# A nanobody against a Clostridium UTRA domain

An arginine on one helix of the target, a UTRA domain-containing protein from Clostridium, faces acidic side chains on the starting nanobody. Nearby, the nanobody's CDR3 loop runs along a target strand, while CDR2 reaches neighboring loops. All structures here are predictions, and every outcome is a computed judgment of the interface, with nothing measured.

Target sequence: MYKINRLRLVDGEAVANEVVYIPCEYCGFVTRDDLEGSLFKLLEEKGHIIESTESSLAAVIMDDELKDLFNVDKQVPLLKSHNTALNSEGEIIYVEDAIYRSDKYILEINISKREGKLK

Starting nanobody: QVQLQESGGGLVQAGGSLRLSCAASGRTFDIATMGWFRQAPGKEREFVATILAVNGRTYYTDSVKGRFTISRDNAKNTVYLQMNSLKPDDTAVYYCAADDDEGYVTINAVLYDYWGQGTQVTVSS

This is the structural model for those sequences.
Amino acid sequence: MYKINRLRLVDGEAVANEVVYIPCEYCGFVTRDDLEGSLFKLLEEKGHIIESTESSLAAVIMDDELKDLFNVDKQVPLLKSHNTALNSEGEIIYVEDAIYRSDKYILEINISKREGKLK
Amino acid sequence: QVQLQESGGGLVQAGGSLRLSCAASGRTFDIATMGWFRQAPGKEREFVATILAVNGRTYYTDSVKGRFTISRDNAKNTVYLQMNSLKPDDTAVYYCAADDDEGYVTINAVLYDYWGQGTQVTVSS
Repeated sequence: MYKINRLRLVDGEAVANEVVYIPCEYCGFVTRDDLEGSLFKLLEEKGHIIESTESSLAAVIMDDELKDLFNVDKQVPLLKSHNTALNSEGEIIYVEDAIYRSDKYILEINISKREGKLK
Repeated sequence: QVQLQESGGGLVQAGGSLRLSCAASGRTFDIATMGWFRQAPGKEREFVATILAVNGRTYYTDSVKGRFTISRDNAKNTVYLQMNSLKPDDTAVYYCAADDDEGYVTINAVLYDYWGQGTQVTVSS
């Protein structure tokens, strides 16, 4: 898997750390537009069809490493997400790990499109 | 369009110091980050350090923290990498890189739009 590690900034202030793992076949031609657009569409164009996703979200407490990463010297509220996309054969297509400052970032989730596919 | 030109590479003894410079020209107003990558023979290009234009905040890879310092001269559109306590493992071609995305800073070379030609740093034991 090829690891993409980005720190999201608002006015130069770090508000999220977003880490994506994608199949190494794409290492040479992932672009910024691909990451800003639908990663699902990129993977589908390369023959990877997402059948299901597994997601978790948890509150986390800052340790010294996270204080350094976000360049803060105090506790701020954090949310950690973990997302795994799977194909019809149960193979992992991508993994996303992210940590968000929830005092600076609202994470919006829409689940309604999946209910008819899991039997 | 942005052009980057590195200078300051060379041969140095272990424990020595070098200062790399990267001068930017062209559409330099749009630059959001400037930084340094390095590539040793047979290895992938690796992130070293970056500096944000908006507030001067810096980021370093762990192996260089405390030894390397990135700085910027805004008047000259030039970024410096001060390299102290050099080790043979620091031997590489050092590349200046720049990016215009104000929304992210990244360690991934594939996401940087502008690159210099590289300058060789060789640290002898």

Numbering is sequential along each chain, without an antibody scheme. Mutations are always in the nanobody, and each variant is compared with the baseline, the best design so far.

## The CDR3 strand and the CDR2 edge

What happens with Asn55 to Gln, Thr106 to Ser and Asn108 to Trp? All three original residues hydrogen-bond to target backbone: Asn55 at Gly12, Thr106 at Asn5, and Asn108 at Lys3 and Asn5. Thr106 also rests against the target's Arg6, and Asn108 against its Ile4.

The variant is a far poorer predicted binder, so the baseline stays. The model cannot place it reliably. Backbone bonds demand a precise reach, which a longer amide or a bulky indole may not supply.

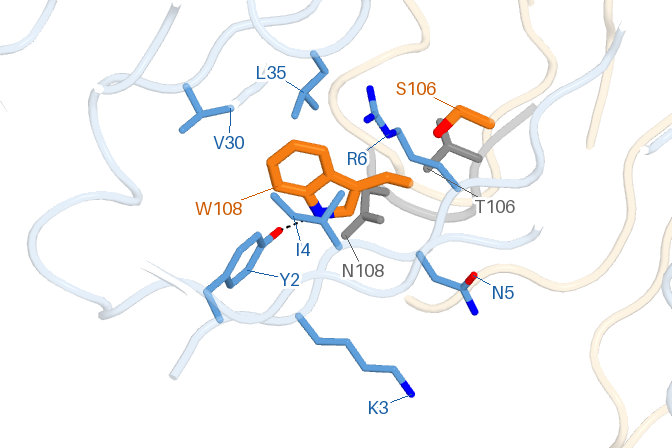
Asn108 to Trp and Thr106 to Ser near target Lys3, Ile4, Asn5 and Arg6, with old side chains gray, new ones orange and target residues blue. Throughout, dashed lines are the polar contacts of just the one model drawn; some don't hold up in repeat predictions, and the text doesn't count them.

How do Val54 to Ile and Tyr112 to Trp fare? Val54 only grazes the target's Gly12, and Tyr112 has no consistent contact.

The predicted effect is positive, and this becomes the baseline. Ile54 lies against target Asp11, while Trp112 stays out of steady contact. Val110 picks up target Gly28, and Leu111 loses target Arg6. The extra carbon at 54 may fill space at the rim, though an indirect contribution from Trp112 is also possible.

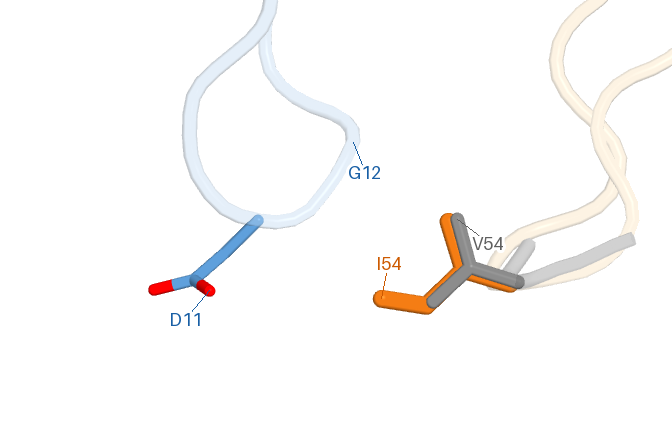
Val54 to Ile beside target Asp11 and Gly12.

What follows from Leu52 to Ser, Arg57 to Thr and Ile107 to His? Leu52 covers the target's Leu9 and Gly12, Arg57 leans on its Asn71, and Ile107 on its Asn5.

The result is a large predicted loss with no dependable pose, and the mutations are dropped. Shortening both CDR2 side chains probably leaves gaps, while histidine brings polarity to a position that held a hydrocarbon.

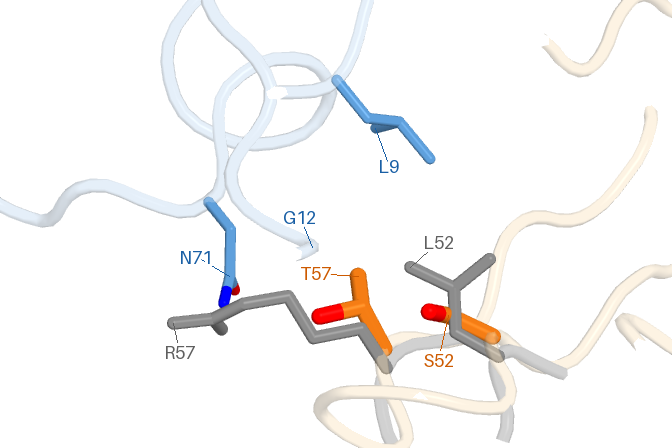
Leu52 to Ser and Arg57 to Thr, laid onto the earlier pose, with target Leu9, Gly12 and Asn71.

## The helix face and the middle of the strand

What about Glu102 to Val with Leu111 to His? Glu102 merely brushes the target's Leu9. Leu111 sits against target Thr31 and Leu35, and its backbone hydrogen-bonds to Arg32, the helix arginine.

By the model, this variant is much less likely to bind, and it is set aside. Its placement is uncertain. A polar ring may suit the Leu35 surface poorly, although losing the negative charge at 102 could matter too.

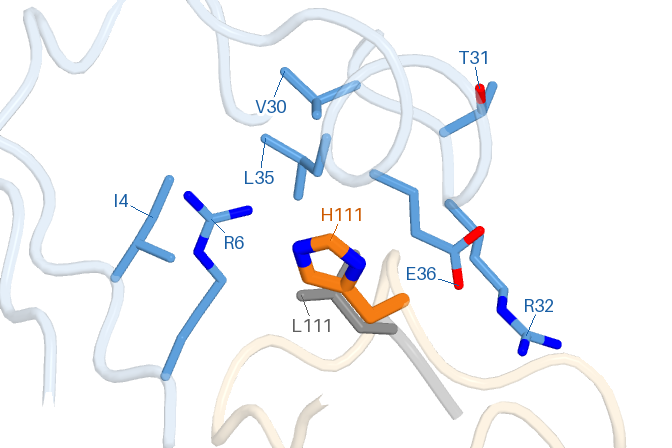
Leu111 to His among target Thr31, Arg32 and Leu35.

What do Asn55 to Arg and Tyr104 to Phe do? Asn55 bonds to the backbone of target Gly12. Tyr104 lies across the target's Arg6, Leu7, Arg8 and Glu18, hydrogen-bonding to the last two.

The predicted effect is strongly negative, leaving the baseline unchanged. No convincing complex emerges. Phenylalanine keeps the ring but lacks the hydroxyl that suits these charged neighbors, and arginine may overshoot Gly12. Either could be responsible.

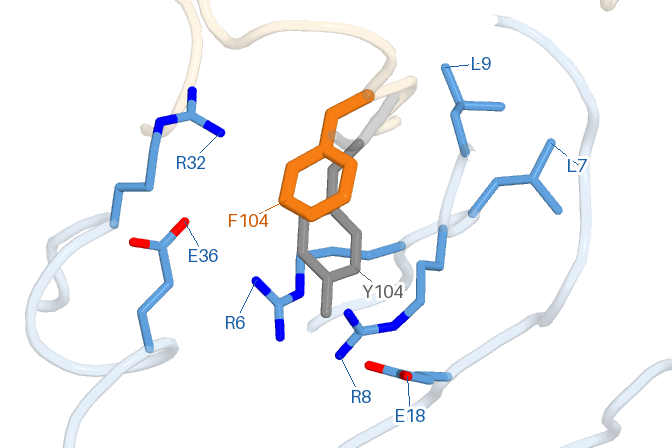
Tyr104 to Phe, laid onto the earlier pose, with target Arg6, Arg8 and Glu18.

How does the interface respond to Asn55 to Tyr and Val105 to Gly? Asn55 supplies the bond to target Gly12. Val105 pairs backbone to backbone with target Leu7, and its side chain meets both Leu7 and Leu9.

This is a much poorer predicted binder and is not kept. The model finds no settled arrangement. Glycine removes the hydrophobic contact and likely loosens the strand, while tyrosine may be too large for the asparagine's place.

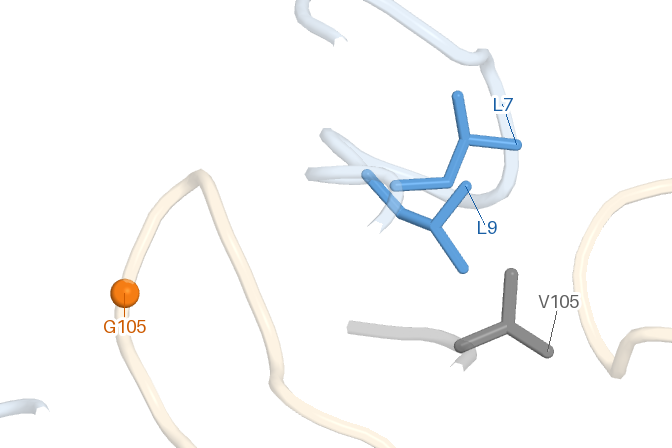
Val105 to Gly, laid onto the earlier pose, beside target Leu7 and Leu9.

What is the effect of Tyr59 to Gln, Thr106 to Ser and Leu111 to Tyr? Tyr59 covers target Leu7, Thr106 engages target Asn5 and Arg6, and Leu111 contacts target Thr31, Arg32 and Leu35.

A large predicted loss rules the variant out, and its pose is unreliable. Glutamine and serine offer less nonpolar surface to the strand, and tyrosine may crowd the helix.

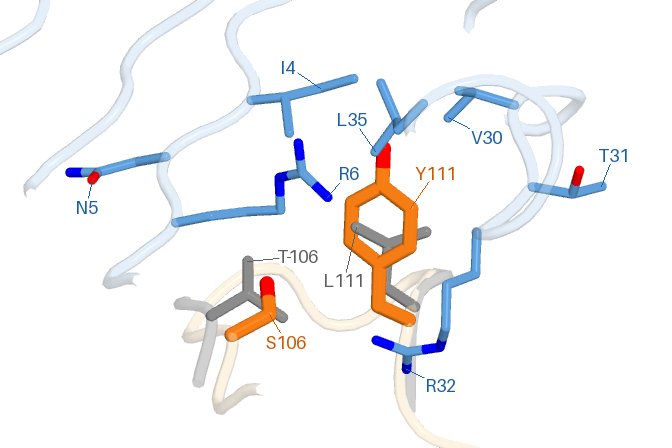
Leu111 to Tyr and Thr106 to Ser, laid onto the earlier pose, near target Asn5, Arg6, Thr31 and Leu35.

## The strand pairing and its polar neighbors

What comes of Val105 to Ala with Thr106 to Asn? Val105 pairs with target Leu7 and fits against Leu7 and Leu9. Thr106 bonds to the backbone of target Asn5 and touches Arg6.

The variant is far less likely to bind, by the model, and the baseline stands. Ala105 keeps the backbone bond but loses the leucine packing, and Asn106 only skims its partners. CDR2 shifts: Leu52 gives up target Leu9 and Gly12 to Ile54, which leaves Asp11, and Arg57 forms a salt bridge with target Asp68. Backbone pairing apparently needs side-chain packing to support it.

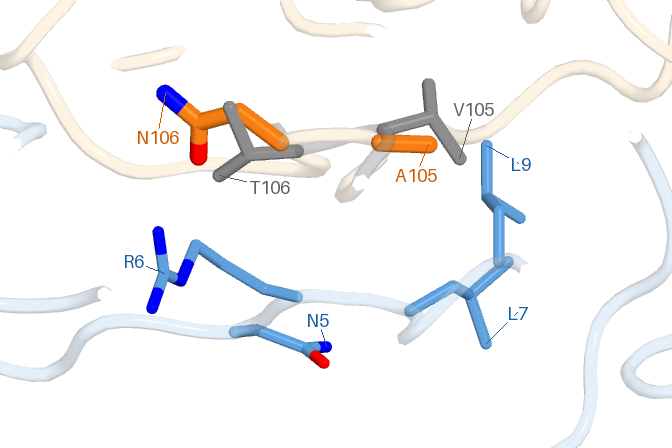
Val105 to Ala and Thr106 to Asn along target Asn5, Arg6, Leu7 and Leu9.

Where do Arg57 to Gln and Asp99 to Gly lead? Arg57 rests on the target's Asn71, and Asp99 forms a salt bridge with its Arg32.

They bring a large predicted loss and are discarded. With no trustworthy pose, the cause is unclear. Glycine removes a charge partner for Arg32 and may make CDR3 floppier, while glutamine shortens the reach toward Asn71.

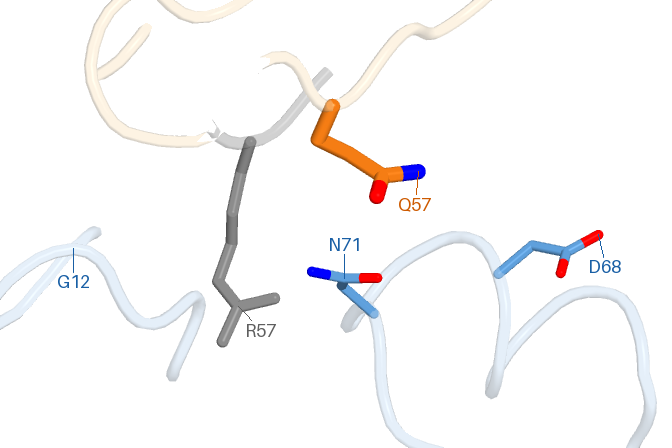
Arg57 to Gln near target Asp68 and Asn71.

What if Val105 to Ala and Thr106 to Asn are joined by Asn108 to Thr? The original residues follow the target strand: Val105 at Leu7 and Leu9, Thr106 at Asn5 and Arg6, and Asn108 from Lys3 to Asn5.

The predicted effect is strongly negative, so the baseline remains. Unlike the double mutant, this variant has no well-defined pose. Altering the bonds at 108 may be too much for a strand already short of packing.

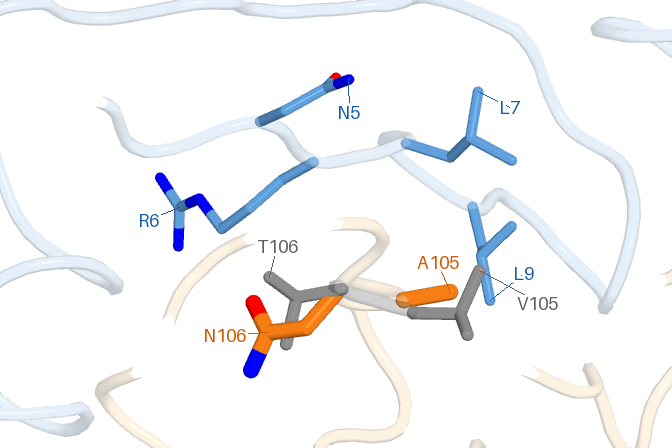
Val105 to Ala and Thr106 to Asn opposite target Asn5, Arg6, Leu7 and Leu9.

How do Tyr104 to Gln, Val105 to Tyr and Asn108 to Lys perform? Tyr104 spans the target's Arg6 to Arg8 and its Glu18, Val105 meets its Leu7 and Leu9, and Asn108 bonds to its backbone at Lys3 and Asn5.

The variant is a far poorer predicted binder, cannot be docked with confidence, and goes no further. Plausibly, glutamine lacks the broad ring, tyrosine overfills the valine's space, and lysine adds charge beside an already basic strand.

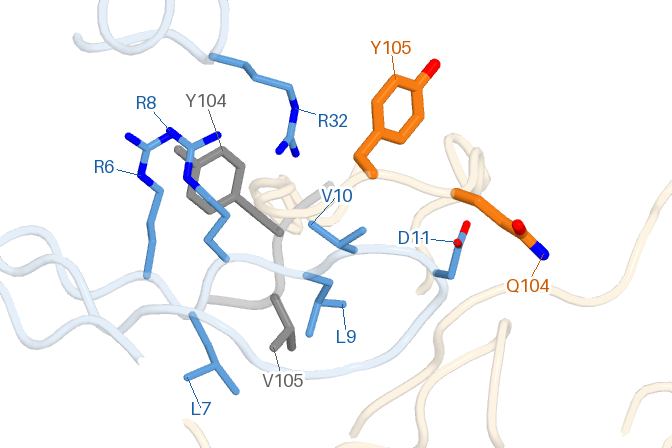
Val105 to Tyr and Tyr104 to Gln, laid onto the earlier pose, with target Arg6, Leu7, Arg8 and Leu9.

## The flanks of the strand and the helices

What results from Gly103 to Tyr, Ile107 to Phe and Asn108 to Thr? Gly103 pairs with the backbone of target Leu9, Ile107 touches target Asn5, and Asn108 holds the target from Lys3 to Asn5.

The combination is a predicted gain and becomes the baseline. Tyr103 keeps the backbone bond. Phe107 pairs with the backbone of target Asn5 and packs against Asn5, Leu7 and Leu69, while Thr108 makes only light contact. Val110 trades target Gly28 for Tyr2 and Ile4, and Leu111 settles against target Arg32. Leu52 loses target Gly12, and Thr106 its bond to target Asn5. The ring bridging strand and helix leucines is an appealing explanation, but no variant isolates it.

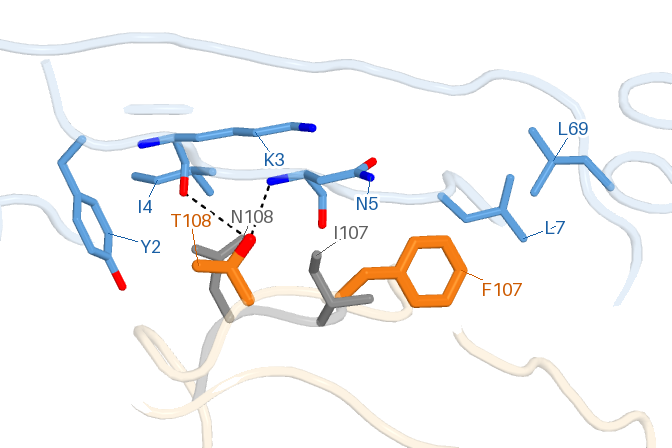
Asn108 to Thr and Ile107 to Phe with target Ile4, Asn5, Leu7 and Leu69.

What happens with Asp99 to Asn, Phe107 to Ala and Leu111 to Arg? Asp99 pairs with the charge of target Arg32, Phe107 contacts target Asn5, Leu7 and Leu69, and Leu111 lies against target Thr31 and Arg32.

By the model, binding is much less likely, and the baseline is retained. The pose is unresolved. Removing an acid and adding an arginine probably both work against Arg32, while alanine cannot fill the ring's space.

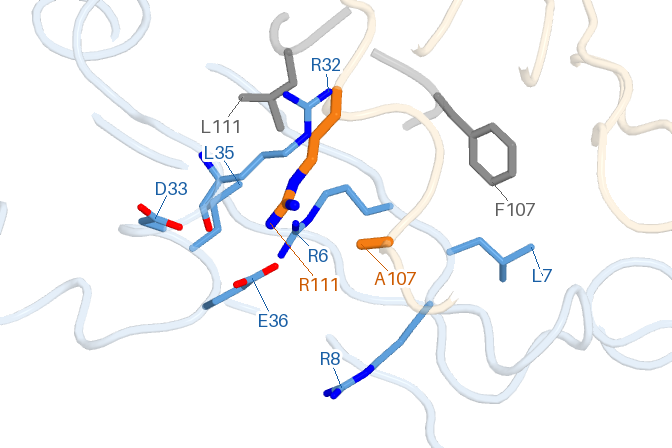
Leu111 to Arg and Phe107 to Ala, laid onto the earlier pose, near target Leu7, Arg32 and Leu35.

What about Thr33 to Ala, Asp100 to Leu and Thr106 to Asn? Thr33, in CDR1, and Asp100 have no regular target partner, while Thr106 rests on target Arg6.

This is a better predicted binder and takes over as baseline. Ala33 stays clear of the target, Leu100 grazes its Arg32, and Asn106 keeps the Arg6 contact. Leu111 gains target Arg6 and Leu35, while Leu52, Ile54 and Val110 lose their packing on target Leu9, Asp11 and Ile4, respectively. These contacts do not clearly explain the gain. Asn106 is evidently acceptable here, which suggests that Ala105 drove the losses when the two came together.

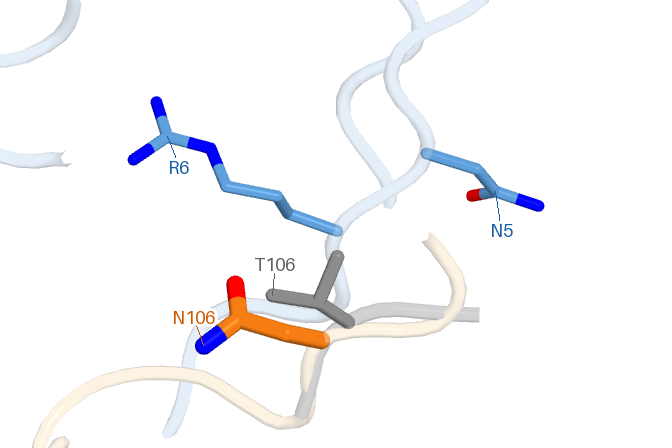
Thr106 to Asn beside target Asn5 and Arg6.

How do Leu52 to Phe, Asn106 to Tyr and Leu111 to Ile fare? Leu52 is just within reach of target Leu9, Asn106 lies on target Arg6, and Leu111 fits against target Arg6 and Leu35.

The outcome is a large predicted loss, and the mutations are not adopted. The model offers no firm placement. Either new ring may crowd the interface, and isoleucine's branch near the backbone may fit worse than leucine's shape.

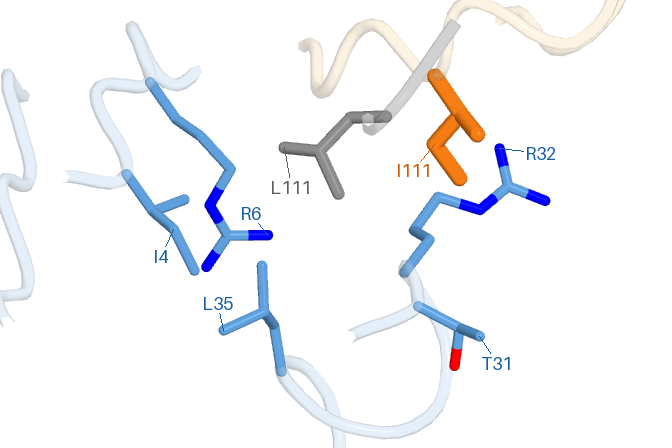
Leu111 to Ile, laid onto the earlier pose, with target Arg6, Arg32 and Leu35.

## The whole interface

The best design carries Thr33 to Ala, Val54 to Ile, Asp100 to Leu, Gly103 to Tyr, Thr106 to Asn, Ile107 to Phe, Asn108 to Thr and Tyr112 to Trp. It is a far better predicted binder than the start, with a confidently modelled interface.

Final nanobody: QVQLQESGGGLVQAGGSLRLSCAASGRTFDIAAMGWFRQAPGKEREFVATILAINGRTYYTDSVKGRFTISRDNAKNTVYLQMNSLKPDDTAVYYCAADLDEYYVNFTAVLWDYWGQGTQVTVSS

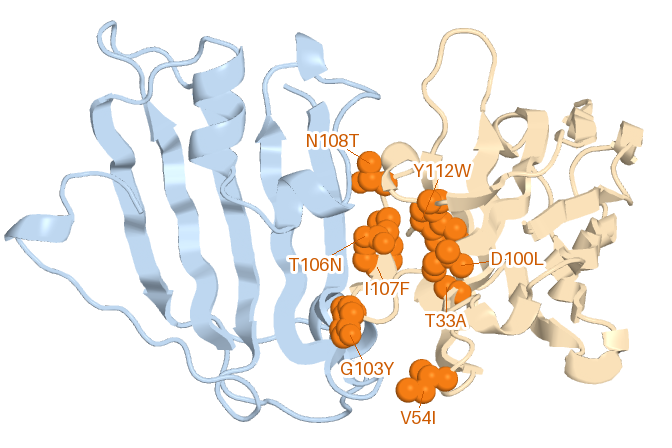
The final complex, with the target pale blue, the nanobody pale orange and side chains that differ from the start as orange spheres.

Every variant combines mutations, so the preferences at single positions are inferences. The predictions favor a CDR3 that pairs with the target's backbone at Leu9, Leu7 and Asn5 through nanobody positions 103, 105 and 107. Along that strand, they favor tyrosine at 104 for target Arg8 and Glu18, valine at 105 for target Leu7 and Leu9, and phenylalanine at 107 reaching target Leu69. Compact polar residues, asparagine or threonine, suit 106 and 108.

Around the strand, the modelled interface uses Leu111 against target Leu35 and Asp101 opposite target Arg32. The nanobody's Asn55 bonds to target Gly12, Arg57 and Tyr59 bond to target Asn71, and framework Lys65 pairs with target Asp68.

The predictions argue against shrinking or enlarging Val105, removing the hydroxyl of Tyr104, placing long or bulky side chains at 55, 106 or 108, neutralizing Asp99, and replacing Leu111, even with isoleucine.